Scientist: The target is the endoribonuclease YbeY from Alphaproteobacteria: MSDEPESTTFEIAVSVHDAAWLDALGDLEVRARSAVTTALGHLEVGGQPLEVSLVFTDDAEQRILNRDYRQSDRATNVLSFPNMADDAGTPAGLPRLLGDVVLARETIAREAAEQGKSLADHSTHLVVHGTLHLLGYDHDEAAEAAAMEALEIAILAALGIADPYAGDAAAARQAEGTNHG

The starting design is a 72-residue minibinder: MLEELIELFIKDPHIYAIRAAIVDEILDENGNDAEKVEKDMEEVVKIFKENGVSDRQIIRFKAGVEYMLKNR

The two are predicted to dock like this:
Amino acid sequence: MSDEPESTTFEIAVSVHDAAWLDALGDLEVRARSAVTTALGHLEVGGQPLEVSLVFTDDAEQRILNRDYRQSDRATNVLSFPNMADDAGTPAGLPRLLGDVVLARETIAREAAEQGKSLADHSTHLVVHGTLHLLGYDHDEAAEAAAMEALEIAILAALGIADPYAGDAAAARQAEGTNHG
Amino acid sequence: MLEELIELFIKDPHIYAIRAAIVDEILDENGNDAEKVEKDMEEVVKIFKENGVSDRQIIRFKAGVEYMLKNR
């Protein structure tokens, strides 16, 4: 039996509003599309045409969006705006829109540098993170956070990216004192 | 607020959340008065067309207004 199920069409609209993104990552669109496709495939979300909007912008524009929408995510490096329309709200002939993931370059670049990560890896992680939010995952409680992080680790591993939370565990051990390791 | 959202969207029509905010604002300003909602929607559509917003985005905007009017 084939490992390929029915063809699943993911439309991934990539908008680059801050050209400095492209200066830093010439293959930004390819990376972003791979991140979303891998995340959706891992969770077997398909079965109907879907659309995700990715917006690569700057801190100023994202601050405006955060103010107006009051996204609950405490990290303002990425905003996720799930689309509330169900199948009945999708216009005929158009894919179902999952929503937007909006990434702010300066904050993400600073975080990557602070964490010893490449911009490519860190931004890819945040695209995956935002995509999971569009699918209804969150991290308000410890069990939910652990489940979401486990999915992120697995999806990023399929993309060849190291566990993004390993540094957090090391930093937490140092902050809490003695460590024999 | 509506005018600011429209200006932001036509400047950068790739952020679909702003389109959704425009829909919400139209309904917030007019409640469930379908005639007033439709009038405001048509005015926004005219501005979108004049500023090069794609037909696909306009179709989704109209569908969003219709969906929210039915479900509020």

Where does it sit?

Colleague: Its second and fourth helices and a loop cover the target's strand residues E11, E51, S53 and F81, helix residues E61, L65 and Y69, and the loop around A85 to P95. All structures and binding effects here are computed, not measured.

Scientist: Take the binder mutant K11S, Y16G, R56F, R60E. K11 has no steady partner, Y16 lies against target S53, L97 and D100 and hydrogen-bonds to E51, and both arginines form salt bridges to E51, with R56 also reaching E11.

Colleague: The modelled interaction gets weaker, and no reliable placement emerges. Removing two positive charges and adding a negative one beside target glutamates is a plausible cause, as is losing the tyrosine ring.

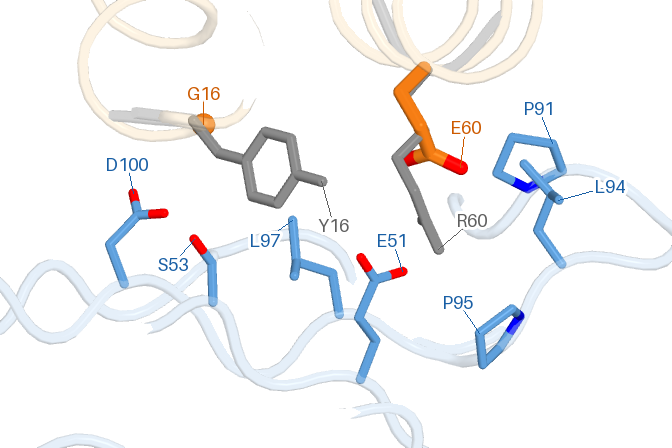
R60E and Y16G laid onto the earlier pose near target E51, L97 and D100, with old side chains gray, new ones orange and target residues blue. In every panel, a dashed line is a polar contact in that particular model; the text counts only contacts that most of the models share.

Scientist: What about A21K and Y67L? In the binder's second helix A21 touches target Y69, and in its fourth Y67 touches target A85 and G89.

Colleague: This pair comes out ahead in the prediction and becomes the running best. K21 still meets Y69 and L67 keeps only A85, which explains little. Elsewhere, binder Y16 gains target F81 and G99, and binder I59 gains L94, so better seating may contribute.

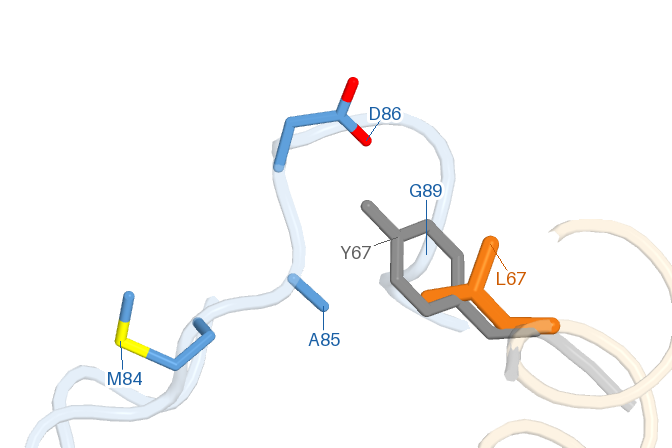
Y67L beside target A85 and G89.

Scientist: Next come A17Q, A63H, L67Y and M68Y. A17 contacts target F81 and D100, A63 rests on P91, L67 on A85, and M68 has no regular partner.

Colleague: The modelled interaction gets stronger, and all four carry forward. Q17 adds a hydrogen bond to the backbone of target L65, and H63 to the backbones of A85 and G89. The restored Y67 covers target M84, A85 and A88, while Y68 only grazes that loop. Longer polar side chains probably reach backbone groups that alanine cannot, though no substitution is isolated.

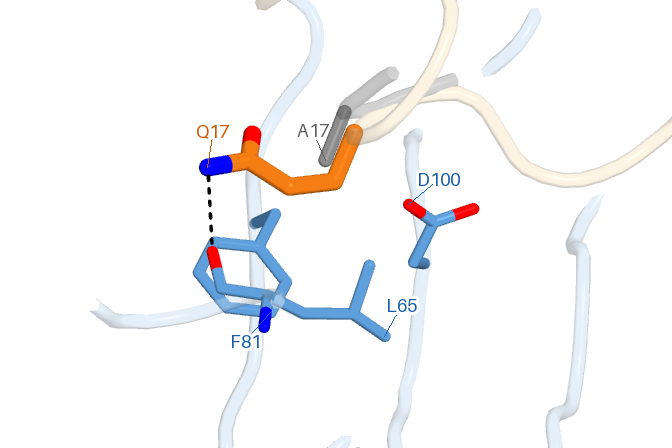
A17Q with target L65, F81 and D100.

Scientist: And Y16E, I18V, E25H, all in the second helix? Y16 now spreads over target F81, P82, N83, L97 and D100, I18 brushes L65, and E25 makes no lasting contact.

Colleague: That mutant falls far behind in the prediction. E16 keeps target N83, L97 and its backbone bond to D100, but loses F81 and P82, while the other two positions change little. Trading a broad ring for an acid near D100 is the likeliest problem.

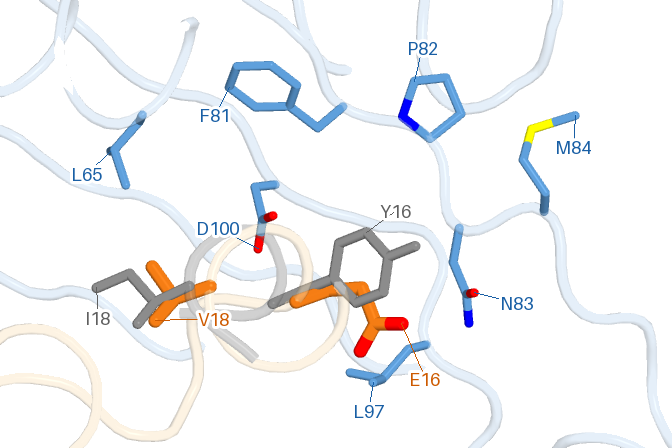
Y16E and I18V among target L65, F81, N83 and D100.

Scientist: Consider D12F, I15F and R56K. In the binder's loop, D12 hydrogen-bonds to target S15 and H17, and I15 touches V55. R56 pairs with target E11 and E51.

Colleague: Together they are predicted to be helpful, giving a new running best with a shifted pose. F12 lies across target H17, V55, E61 and L65, F15 meets Y69 and F81, and K56 keeps both salt bridges. Binder L8 and K11 also join the interface. The phenylalanines probably help by covering exposed nonpolar surface.

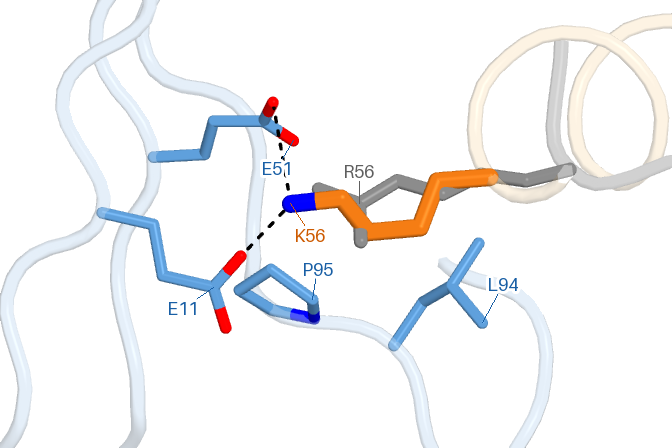
R56K beside target E11 and E51.

Scientist: How do H14F, F15V, K56R and I59V fare? H14 hydrogen-bonds to target E51, F15 sits against Y69 and F81, K56 bridges E11 and E51, and I59 touches P91 and L94.

Colleague: The modelled interaction gets much weaker. F14 cannot make the hydrogen bond to E51, and the smaller V15 no longer reaches Y69. R56 and V59 keep their partners, so suspicion falls on the two loop substitutions.

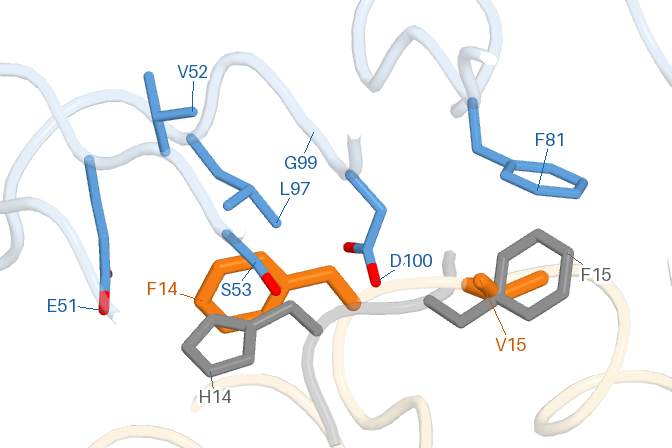
H14F and F15V near target E51, S53 and F81.

Scientist: Suppose we take F12Y, F15W, Y16W and Q57N. F12 and F15 cover the target's L65 and Y69 region, Y16 now touches N83 and D86, and Q57 hydrogen-bonds to E51.

Colleague: The set is predicted to be very harmful. Y12 gains a hydrogen bond to target E61, W15 adds L65, and W16 bonds to the backbone of P82, but the shorter N57 loses E51. That loss or an awkward fit of the bigger rings could be responsible; the contacts leave it open.

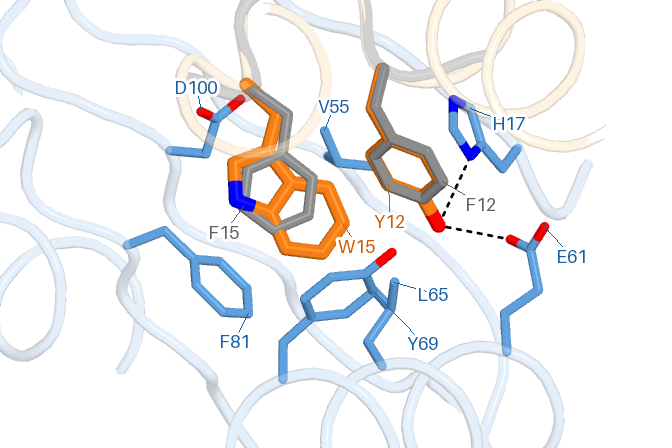
F12Y and F15W with target E61, L65, Y69 and F81.

Scientist: What of K11H, H14K, Y16H and K21L? K11 contacts target H17 and forms a salt bridge with E61. H14 bonds to target E51, Y16 meets N83 and D86, and K21 skims Y69.

Colleague: It comes out behind in the prediction. The pose moves, H11 has no steady partner, and K14 loses target E51, although H16 picks it up and L21 rests on Y69. Binder F12 slips off V55 and E61, suggesting that the loop loses a favorable seating.

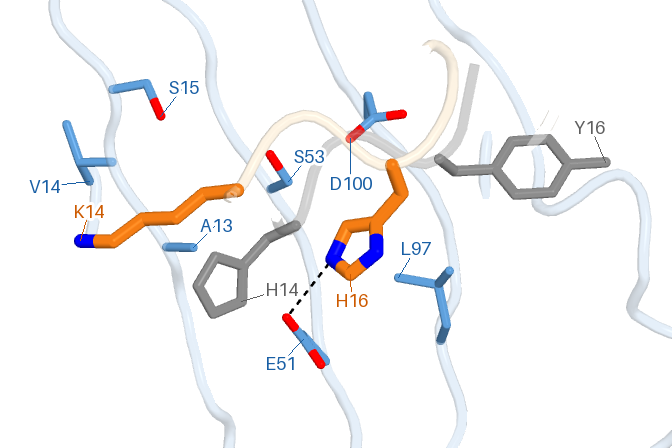
H14K and Y16H near target S53, E51 and D100, with the old binder laid onto the new pose.

Scientist: Now Q57S, R60H and Y67L, in the fourth helix. Q57 and R60 both engage target E51, R60 also lies along P91, L94 and L97, and Y67 touches D87 and A88.

Colleague: Here the modelled interaction gets far weaker. H60 retains the nonpolar contacts and L67 meets target A88 and G89, but neither S57 nor H60 holds E51. Those lost polar links probably matter, especially as Y67L appeared earlier in a favorable pair.

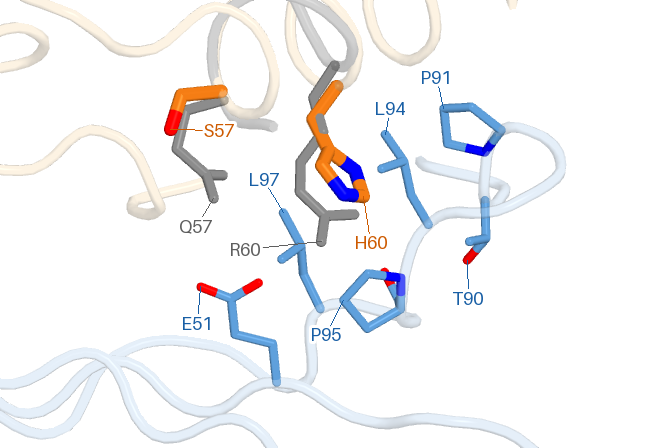
R60H and Q57S around target E51, L94 and L97.

Scientist: And Y16V with R60I? Y16 touches target N83 and D86. Besides its salt bridge and packing, R60 hydrogen-bonds to the backbone of target P95.

Colleague: The prediction puts this mutant well behind. V16 touches target N83 and L97, I60 keeps only L94, and binder Q57 also lets go of E51. Isoleucine seemingly replaces neither the reach nor the charge of arginine.

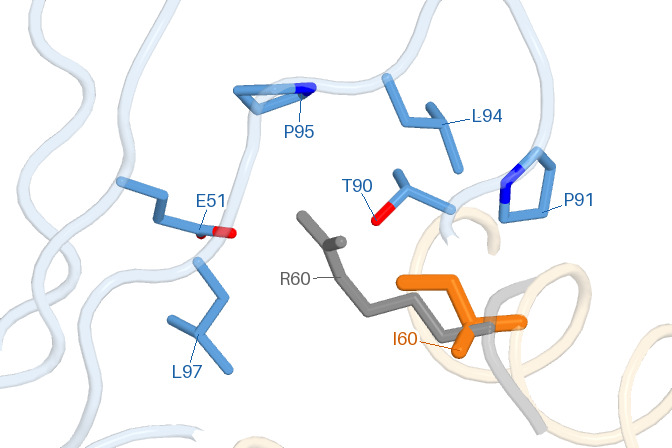
R60I with target E51, L94 and P95.

Scientist: Take F12V, F15Y and R19V. F12 spans target H17, V55, E61 and L65, F15 contacts Y69 and F81, and R19 pairs with D86.

Colleague: They are predicted to be strongly harmful. V12 reaches only L65 and V19 loses the salt bridge, while Y15 keeps both partners and adds a backbone bond to target D100. Reduced coverage and the missing charge pair are the likely costs.

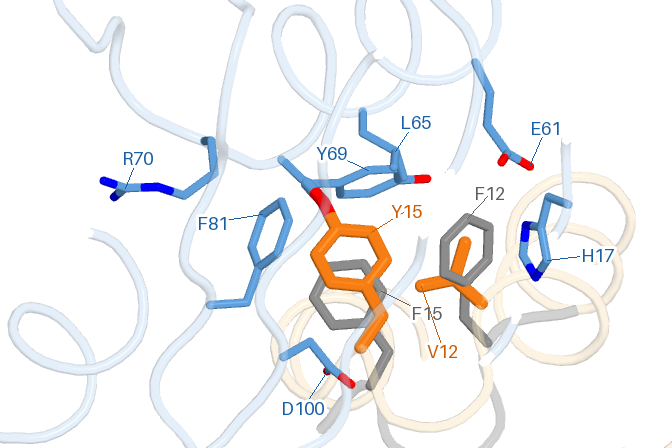
F15Y and F12V near target L65, Y69 and F81.

Scientist: What happens with R60Y and H63S? R60 holds target E51 and the loop around L94, and H63 touches P91 and bonds to the backbone of A88.

Colleague: The modelled interaction gets considerably weaker. Y60 preserves the packing and the bond to target P95, but not the salt bridge. S63 touches target G89 and P91 and loses A88. Either missing polar link could account for it.

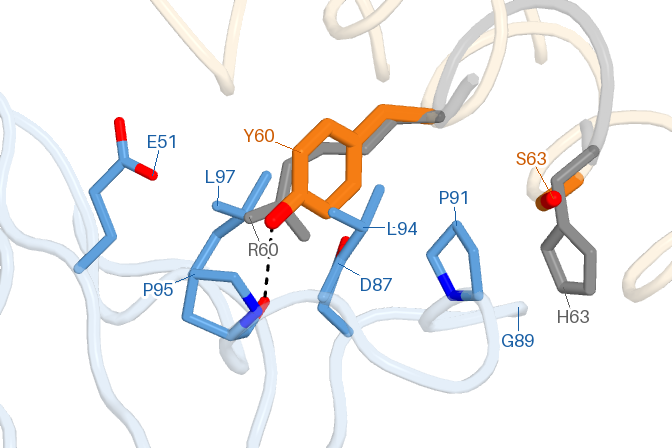
R60Y and H63S beside target E51, P91 and L94.

Scientist: How about Y16K, Q17R, Q57L and Y67F? Y16 lies on target N83 and D86, Q17 on Y69, and Y67 on D87 and A88, while Q57 bonds to E51.

Colleague: This combination comes out behind in the prediction. K16 gains a salt bridge to target D86, R17 bonds to the backbone of Y69, and F67 keeps its partners. However, L57 and binder K56 both lose E51, which may outweigh the gains.

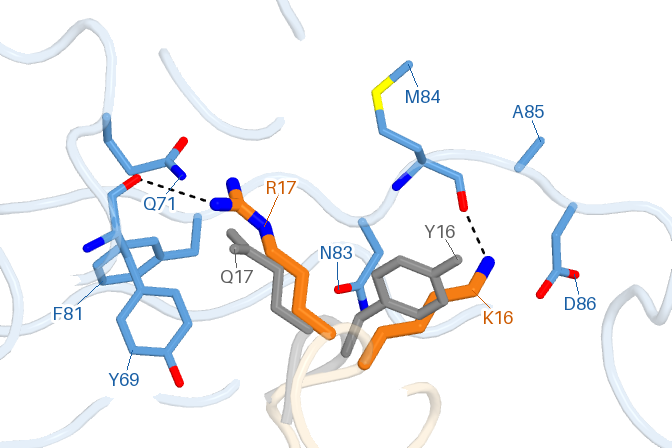
Y16K and Q17R near target Y69, N83 and D86.

Scientist: Then F12Y, I18F and R19K? F12 covers the patch from target H17 to L65, I18 touches Y69, and R19 pairs with D86.

Colleague: A large weakening of the modelled interaction follows. Y12 retains only H17, and F18 stays on Y69 while binder F15 loses it. K19 misses D86 despite its charge. The bulkier rings may disturb the fit, and lysine may lack arginine's reach.

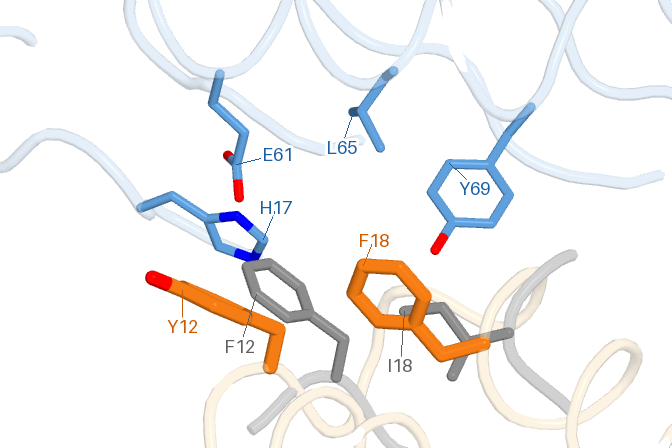
F12Y and I18F near target H17, L65 and Y69, with the old binder laid onto the new pose.

Scientist: And R60Y with Y67I? R60 makes its salt bridge to target E51, and Y67 lies against D87 and A88.

Colleague: The pair is predicted to be very harmful. Y60 packs along the target loop, but its link to E51 disappears, as does binder Q57's, and I67 touches only G89. Again, packing at position 60 appears unable to replace the charge.

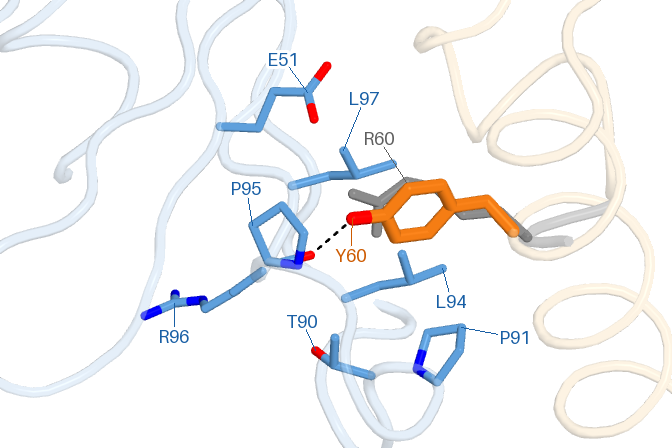
R60Y among target E51, P91, L94 and L97.

Scientist: Which design is best overall?

Colleague: The one completed by D12F, I15F and R56K, which also carries A17Q, A21K, A63H and M68Y. It comes out far ahead of the start in the prediction, with a confidently modelled interface.

Its sequence is: MLEELIELFIKFPHFYQIRAKIVDEILDENGNDAEKVEKDMEEVVKIFKENGVSDKQIIRFKHGVEYYLKNR

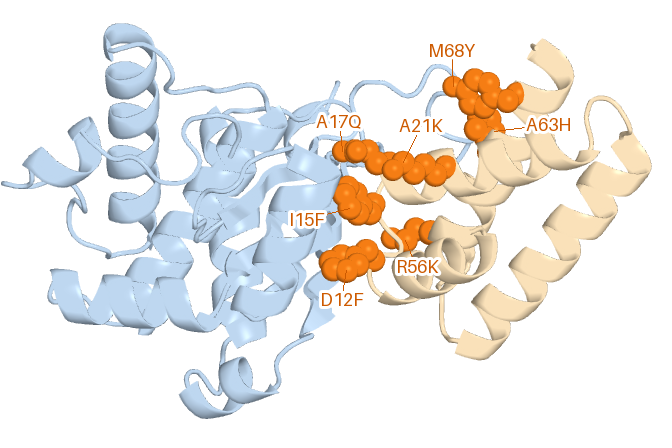
The final complex, with the target pale blue, the binder pale orange and side chains that differ from the start as orange spheres.

Scientist: So what does this target want from a binder?

Colleague: The predictions favor phenylalanines at binder positions 12 and 15, covering target V55, L65, Y69 and F81. Around target E11 and E51 they favor positive charges and hydrogen-bond donors: lysine or arginine at 56, R60, H14 and Q57. Binder K11 and R19 add salt bridges to target E61 and D86, while Y16, I59, H63, Y67 and Y68 line the target's long loop.

They disfavor shrinking or enlarging the two phenylalanines, giving up links to E51, and replacing Y16 or R60. Every mutant that changes either of those two comes out behind in the prediction, though always alongside other substitutions, so each position's share remains an inference.